User: The target is a LuxR family transcriptional regulator from Bacillota.

Target sequence: MNQERKKQLLEEYKTMPTYYGIIQIKNEKNGKIFIEAVPNIKNRWHFYKLNLDNNFYRNSLLQADWFTYKEESFSYEVLWKKKTDDVDNMKEELKKRKKEWLLKLEPYGEKGYNKPMRE

Starting nanobody, numbered sequentially along the chain: QVQLQESGGGLVQPGGSLRLSCAASGDTSNINIVGWYRQAPGHQRELVAVKRSDGSTAYTESVKGRFTISRDNARKMVYLQMNSLKPEDTAVYYCNANTRVRRGGISETEEYWGQGTQVTVSS

A model of the two together, with the target as the first chain:
């Protein structure tokens, strides 16, 4: 890669819009889903796969099934996204959006890997 | 593809009632969740009510006991019965539907919205 191309790629990366949103990880063998609100959806599936391979979510139902069913059984989808530059308080926004999607999908028990939110 | 069209909004006094309707058309057989959202001026759109394919329902806390979502699959209609209306219920109300289909062993989720209907609660 020449210096001009490298410089161009770095500038494109710095100016790319960022999106927050709701992601879904689904076990295609048993139909269970996992829902999470994330402040940046870029490379999120790669990040989850890396962490799951390294047992970073021990004591979670998703982690246990990841080892049991193997990566090939899982799929990833961005259910909803929005640009981050319109958000005043990302932590509260993510909490609100996660509550709405959890209410909508009920990914608990036989349906999924989430625990009900306490609030 | 699913198309949604709301109706039934209007001006009502506090304590009054309205029934919102949402007509669904297109490929409606794969709709597994229906819902209503609302957006007040200066606020983000928020979830109000959902009804799932197993018949279960859920409501945001501020409307529990006052609003009822229902669905008529034969007529392809979704309703929101709104009772004991308050000024803070003033908003544009949107019908929402999710479809879930399996293609080649993969589940795909699609989300559809109506254009909205205005509800104004004012003396």
């Amino acid at each position: 890669m020449n210096q001009e191309r490298k410089k161009q790629l770095l500038e494109e990366y710095k100016t790319m819009p960022t999106y927050y949103g709701i992601i879904q990880i689904k076990n295609e063998k048993n139909g269970k889903i996992f829902i999470e609100a994330v402040p940046n959806i870029k490379n999120r599936w790669h990040f989850y796969k890396l962490n799951l391979d390294n047992n970073f979510y021990r004591n979670s139902l998703l982690q246990a099934d990841w080892f049991t069913y193997k990566e090939e059984s899982f799929s990833y989808e961005v259910l909803w996204k929005k640009k981050t530059d319109d958000v005043d308080n990302m932590k509260e926004e993510l909490k609100k959006r996660k509550k709405e999607w959890l209410l909508k999908l009920e990914p608990y028990g036989e349906k999924g890997y989430n625990k009900p939110m306490r609030e | 593809q699913v198309q949604l069209q709301e109706s039934g909004g209007g001006l009502v006094q506090p304590g009054g009632s309205l029934r919102l309707s949402c007509a669904a058309s297109g490929d409606t057989s794969n709709i597994n969740i229906v819902g209503w959202y609302r957006q007040a001026p200066g606020h983000q759109r928020e979830l109000v009510a959902v009804k799932r394919s197993d018949g279960s329902t859920a409501y945001t806390e501020s409307v529990k006991g006052r609003f009822t979502i229902s669905r008529d699959n034969a007529r392809k209609m979704v309703y929101l019965q709104m009772n004991s209306l308050k000024p803070e219920d003033t908003a544009v109300y949107y019908c929402n539907a999710n479809t879930r289909v399996r293609r080649g062993g993969i589940s795909e989720t699609e989300e559809y919205w109506g254009q909205g209907t205005q509800v104004t609660v004012s003396s």

Every structure and binding outcome discussed here is computed rather than measured.

Does the mutation T57→S make the nanobody a weaker or stronger partner for the target?

Model: Stronger, the predictions suggest, so it becomes the working design. Neither side chain at this CDR2 position holds a lasting target contact, but the pose shifts. Binder L47 and R52 gain contacts with target K104, while binder D54 loses its salt bridge to target K111. The effect seems indirect.

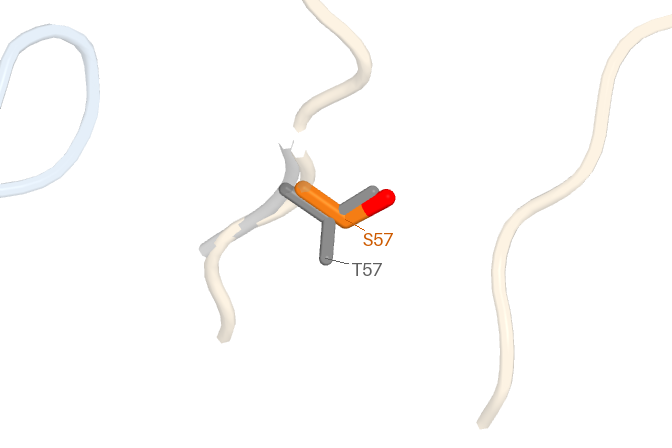
T57→S, with the old binder overlaid on the new pose and no target residue near enough to draw; close-ups show old side chains in gray, new ones in orange and target residues in blue. Here and below, any dashes link polar atoms that lie close in one sampled model; the text follows the consensus of the predictions, so the two can differ.

User: Is R52→K with E111→G enhancing, neutral or detrimental for affinity?

Model: Highly detrimental in the prediction, which finds no reliable pose. In the working design, CDR2's R52 hydrogen-bonds to the backbone of target L103 and K104 and forms a salt bridge with target E106. CDR3's E111 hydrogen-bonds to target W80. Lysine keeps the charge but lacks arginine's broad bonding group, and glycine has no side chain, so either could be responsible.

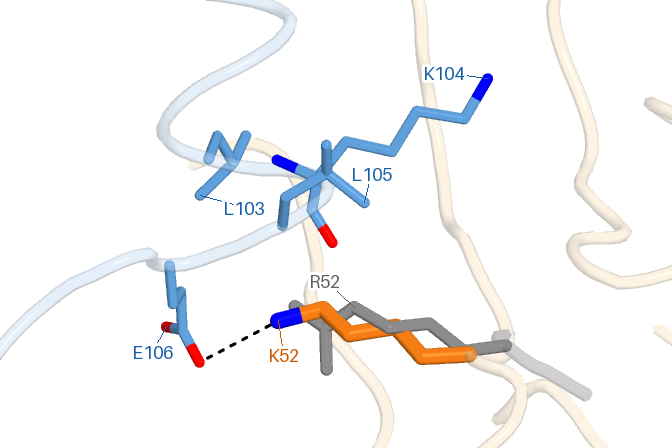
R52→K beside target L103, K104, L105 and E106.

User: I need a binder at least as good as the working design. Does A58→M with E111→R clear that bar?

Model: No, it is predicted to fall far short, with no dependable placement. CDR2's A58 only grazes target L103 and E106, and methionine may be too large there. Arginine reverses the charge of binder E111, the partner of target W80. The two effects cannot be separated.

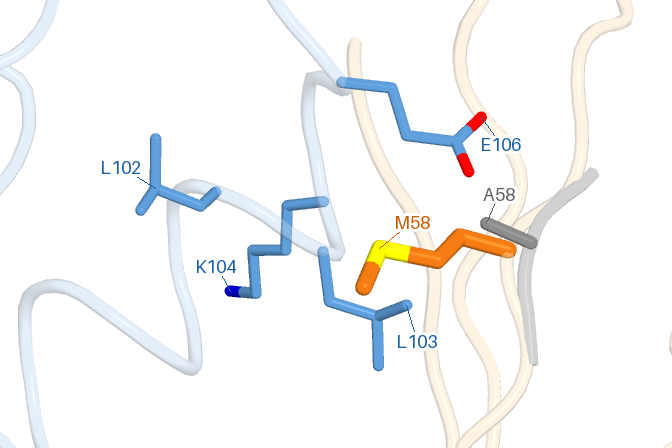
A58→M, overlaid on the earlier design's pose, with target L102, L103, K104 and E106.

User: True or false: N96→W with T109→Y, both in CDR3, would cost some binding.

Model: False; predicted binding rises greatly, and both are carried forward. Binder N96 hardly reaches target K104, whereas tryptophan packs against it, plausibly laying its ring along the lysine's hydrocarbon stem. Binder T109 contacts target L79 and bonds to its backbone. Tyrosine gives up that bond but lies along the target strand from E77 to L79 and hydrogen-bonds to E77, as binder S107 now does too. Either mutation, or both, could supply the gain.

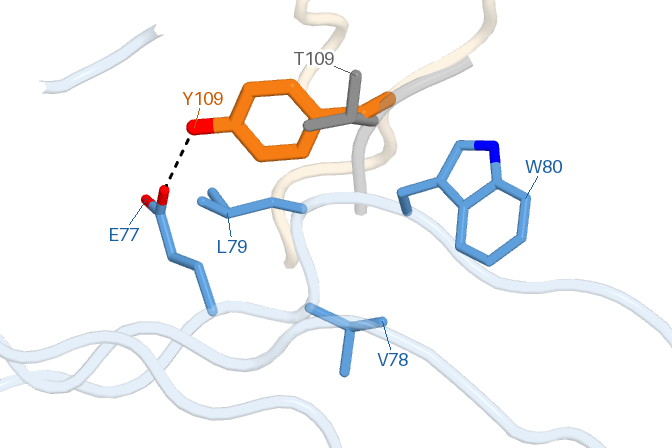
T109→Y beside target E77, V78, L79 and W80.

User: Is the variant with V50→E and W96→Y a stronger binder than the working design?

Model: No, it is predicted to be much weaker, and its pose is uncertain. Binder V50, in CDR2, and W96 both pack against target K104. Glutamate might seem a natural partner for lysine, but burying a charge can be costly, and tyrosine offers a smaller ring. Neither is tested alone.

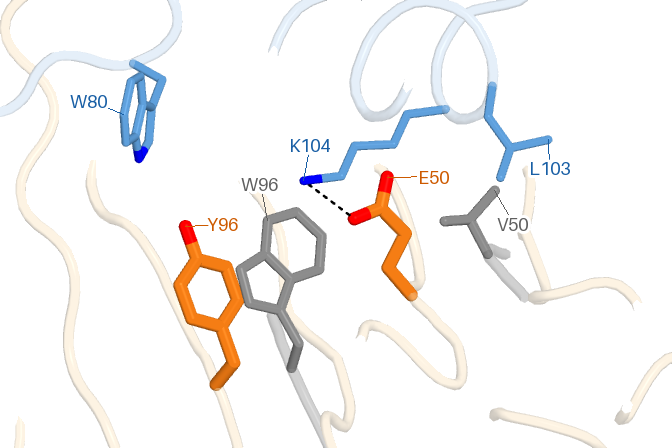
V50→E and W96→Y near target W80, L103 and K104.

User: Is I33→L with E108→L harmful or helpful to the complex?

Model: Helpful, as modelled, and both join the working design. CDR1's I33 merely brushes target K104 and L105, while leucine settles against target W101 and K104, perhaps because it branches farther from the backbone. CDR3 position 108 has no persistent contact before or after. The new packing is the visible explanation, though removing E108's charge could also matter.

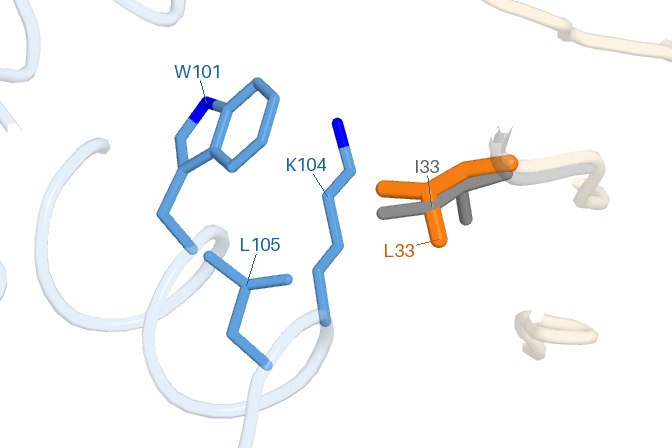
I33→L beside target W101, K104 and L105.

User: Does N98→I give a weaker or stronger partner?

Model: Much weaker, it appears from the prediction, which cannot settle on a pose. CDR3's N98 makes only glancing contact with target W101, so the contacts do not explain such a large loss. Asparagine may help shape the loop.

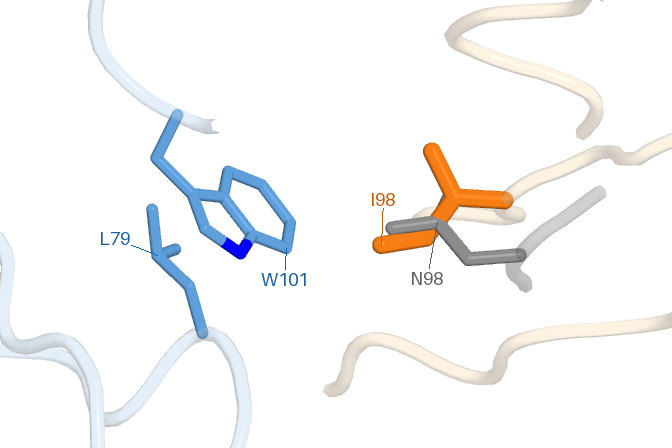
N98→I near target L79 and W101.

User: How would you classify the smaller N98→V: enhancing, neutral or detrimental?

Model: Strongly detrimental in the model, again without a trustworthy pose. Valine and isoleucine are both nonpolar and branch right beside the backbone. One of those traits, more than size, may be unsuitable at this spot near target W101.

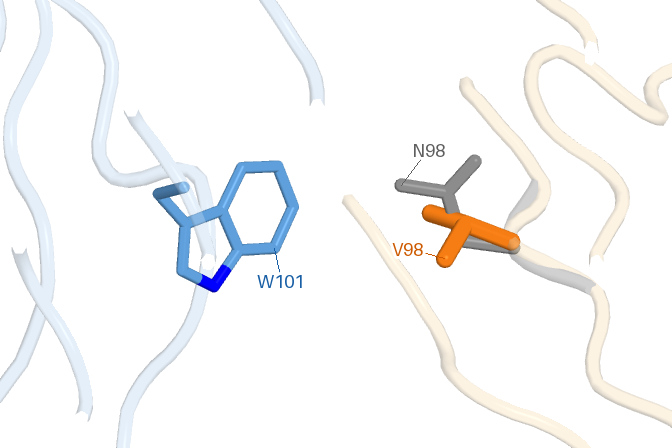
N98→V, overlaid on the earlier design's pose, with target W101.

User: Does N98→H with S107→G at least match the working design?

Model: No, it falls short in the prediction, though it keeps a pose. Histidine packs on target W101 and bonds to the backbone of target L79, consistent with position 98 tolerating polar residues better. However, glycine loses the hydrogen bond from CDR3's S107 to target E77, and binder Y109 lets go of E77 too. Those losses may outweigh the new contacts.

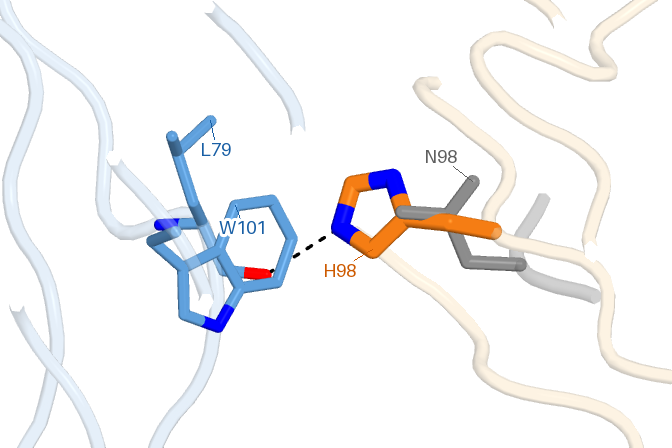
N98→H beside target L79 and W101.

User: True or false: A58→G with Y109→K would cost some binding.

Model: True, some predicted binding is lost. Binder A58 now rests against target L103, which glycine scarcely reaches. Lysine at 109 keeps contact with target L79 but, despite its charge, does not pair with target E77. Binder S107 also loses E77. New contacts elsewhere, including a salt bridge from binder D54 to target K111, evidently do not compensate.

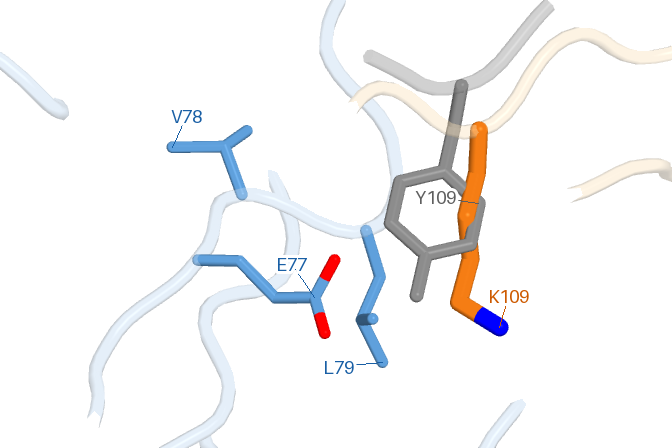
Y109→K beside target E77, V78 and L79.

User: Does A58→S with W96→N bind more strongly than the working design?

Model: No, far more weakly, according to the prediction. Serine trades packing on target L103 for a hydrogen bond to target E106, and binder R52 stops packing on E106. The original asparagine at 96 again hardly reaches target K104, although binder N98 regains a bond to it. Losing the ring is a plausible cause, but serine may share the blame.

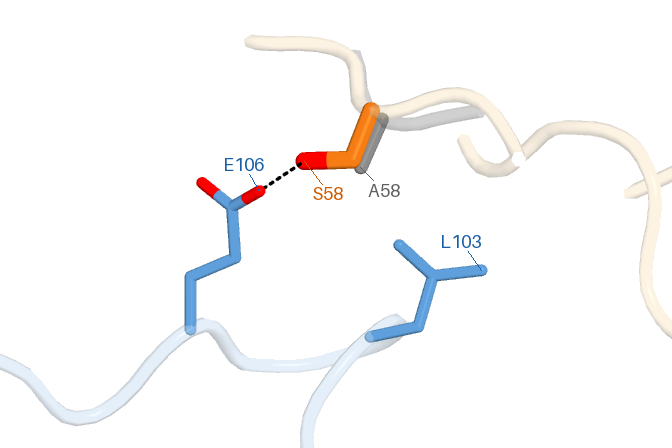
A58→S beside target L103 and E106.

User: Is Y109→L alone harmful or helpful?

Model: Harmful, in the model. Leucine still packs on target E77 and L79 and adds a backbone hydrogen bond with target V78, but its side chain cannot bond to E77. This suggests that tyrosine's hydroxyl-bearing ring offers more than hydrophobic contact alone.

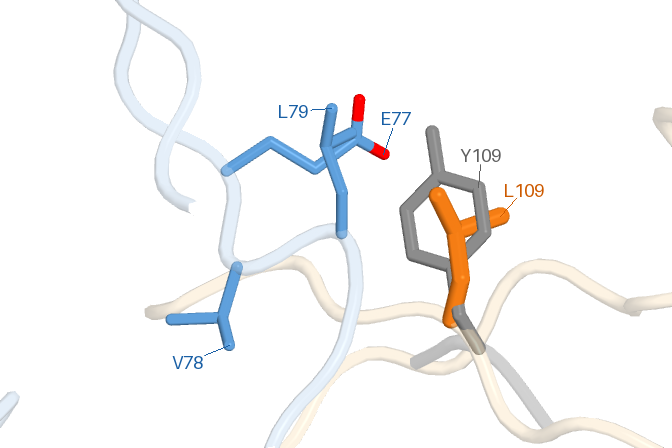
Y109→L beside target E77, V78 and L79.

User: Is the W96→E variant a weaker or stronger partner?

Model: Far weaker, the prediction indicates. Glutamate forms a salt bridge with target K104 in place of tryptophan's packing, and binder framework residue Y37 loses its hold on target E100. This single mutation shows that position 96 matters, and suggests that covering the lysine with a large ring is worth more here than pairing with its charge.

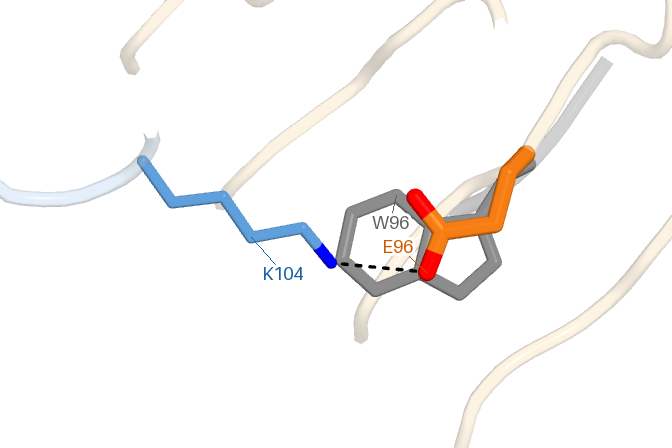
W96→E beside target K104.

User: Is V34→I with R100→L enhancing, neutral or detrimental?

Model: Detrimental to predicted affinity. CDR1 position 34 stays out of regular contact either way. CDR3's R100 forms a salt bridge with target E77, which leucine replaces with nothing, and binder Q44 loses contact with target K96. The missing bridge may contribute, but an internal effect of I34 is also possible.

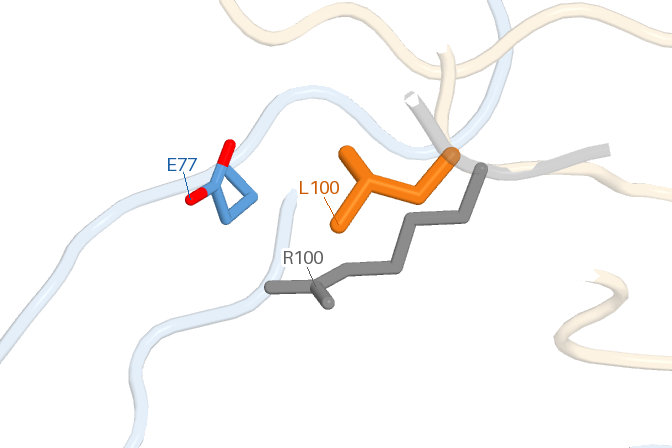
R100→L with target E77.

User: Does Y59→N with S107→N meet the bar set by the working design?

Model: Yes, it roughly matches it in the prediction, so the working design stays. CDR2 position 59 only skims target L103 with either residue. Asparagine at 107 preserves serine's packing and hydrogen bond with target E77. Binder R100 loses its salt bridge while binder R45 gains a backbone bond to target K96, so that bridge appears dispensable in this setting.

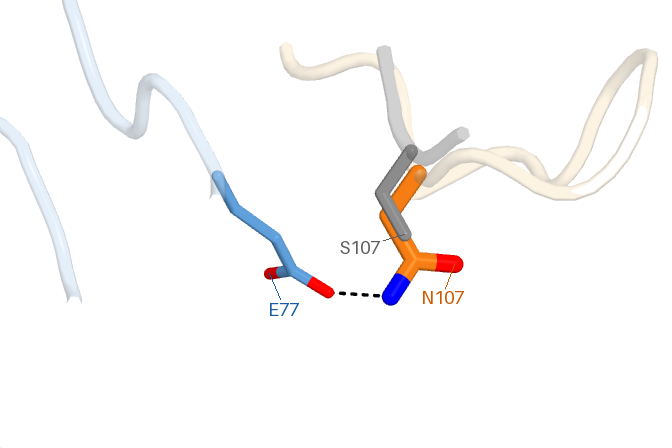
S107→N beside target E77.

User: True or false: S57→D would cost some binding.

Model: False; predicted binding is about the same, and the mutation is not kept. Binder S57 is at the very edge of contact with target E106, and aspartate makes no stable contact, which probably explains why the added charge matters little.

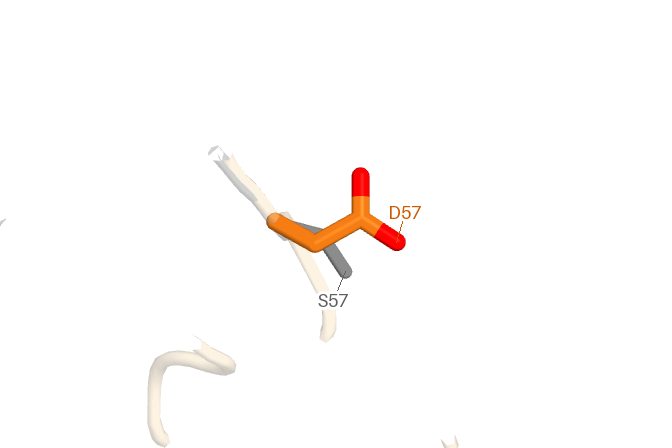
S57→D, with no target residue near enough to draw.

User: Is the variant with R52→G and R100→L stronger than the working design?

Model: No, it is predicted to be far weaker, with no credible pose. Glycine removes binder R52's bonds to the target's L103 and K104 backbone and to E106, while leucine removes binder R100's bridge to target E77. R100→L keeps a pose when paired with V34→I, which points toward R52 as the larger loss without isolating it.

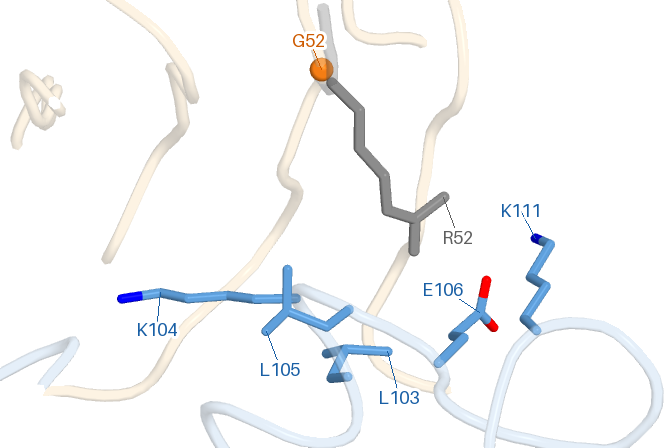
R52→G, overlaid on the earlier design's pose, with target L103, K104, L105, E106 and K111.

User: Which design is best overall, and what does this target want from a binder?

Model: The best carries I33→L, T57→S, N96→W, E108→L and T109→Y. It is predicted to bind far better than the starting nanobody, with a confidently modelled interface.

Final sequence: QVQLQESGGGLVQPGGSLRLSCAASGDTSNINLVGWYRQAPGHQRELVAVKRSDGSSAYTESVKGRFTISRDNARKMVYLQMNSLKPEDTAVYYCWANTRVRRGGISLYEEYWGQGTQVTVSS

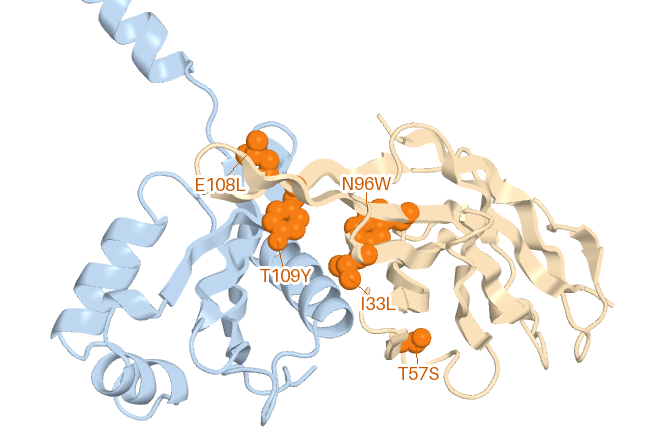
The final complex, with the target in pale blue, the binder in pale orange and side chains that differ from the start as orange spheres.

The predictions favor surrounding target K104 with nonpolar side chains: binder L33, L47, V50 and especially W96. Binder Y37 adds hydrogen bonds to target E100 and K104, and the small A58 fits against target L103. At the end of that helix, they favor arginine at binder position 52, bonding to both the target's backbone and E106.

Along the target's strand, they favor tyrosine at binder position 109 and a small hydrogen-bonding residue, serine or asparagine, at 107, both engaging target E77. Binder R100 also meets E77 but seems less essential. Binder E111 bonds to target W80 and is best retained, though it is only ever changed alongside other mutations.

The predictions argue against trading the packing around target K104 for acidic side chains, putting isoleucine or valine at binder position 98, or giving up the hydrogen bonds to target E77. Changes at binder positions 52 and 58 also fare poorly, although that evidence comes only from paired mutations.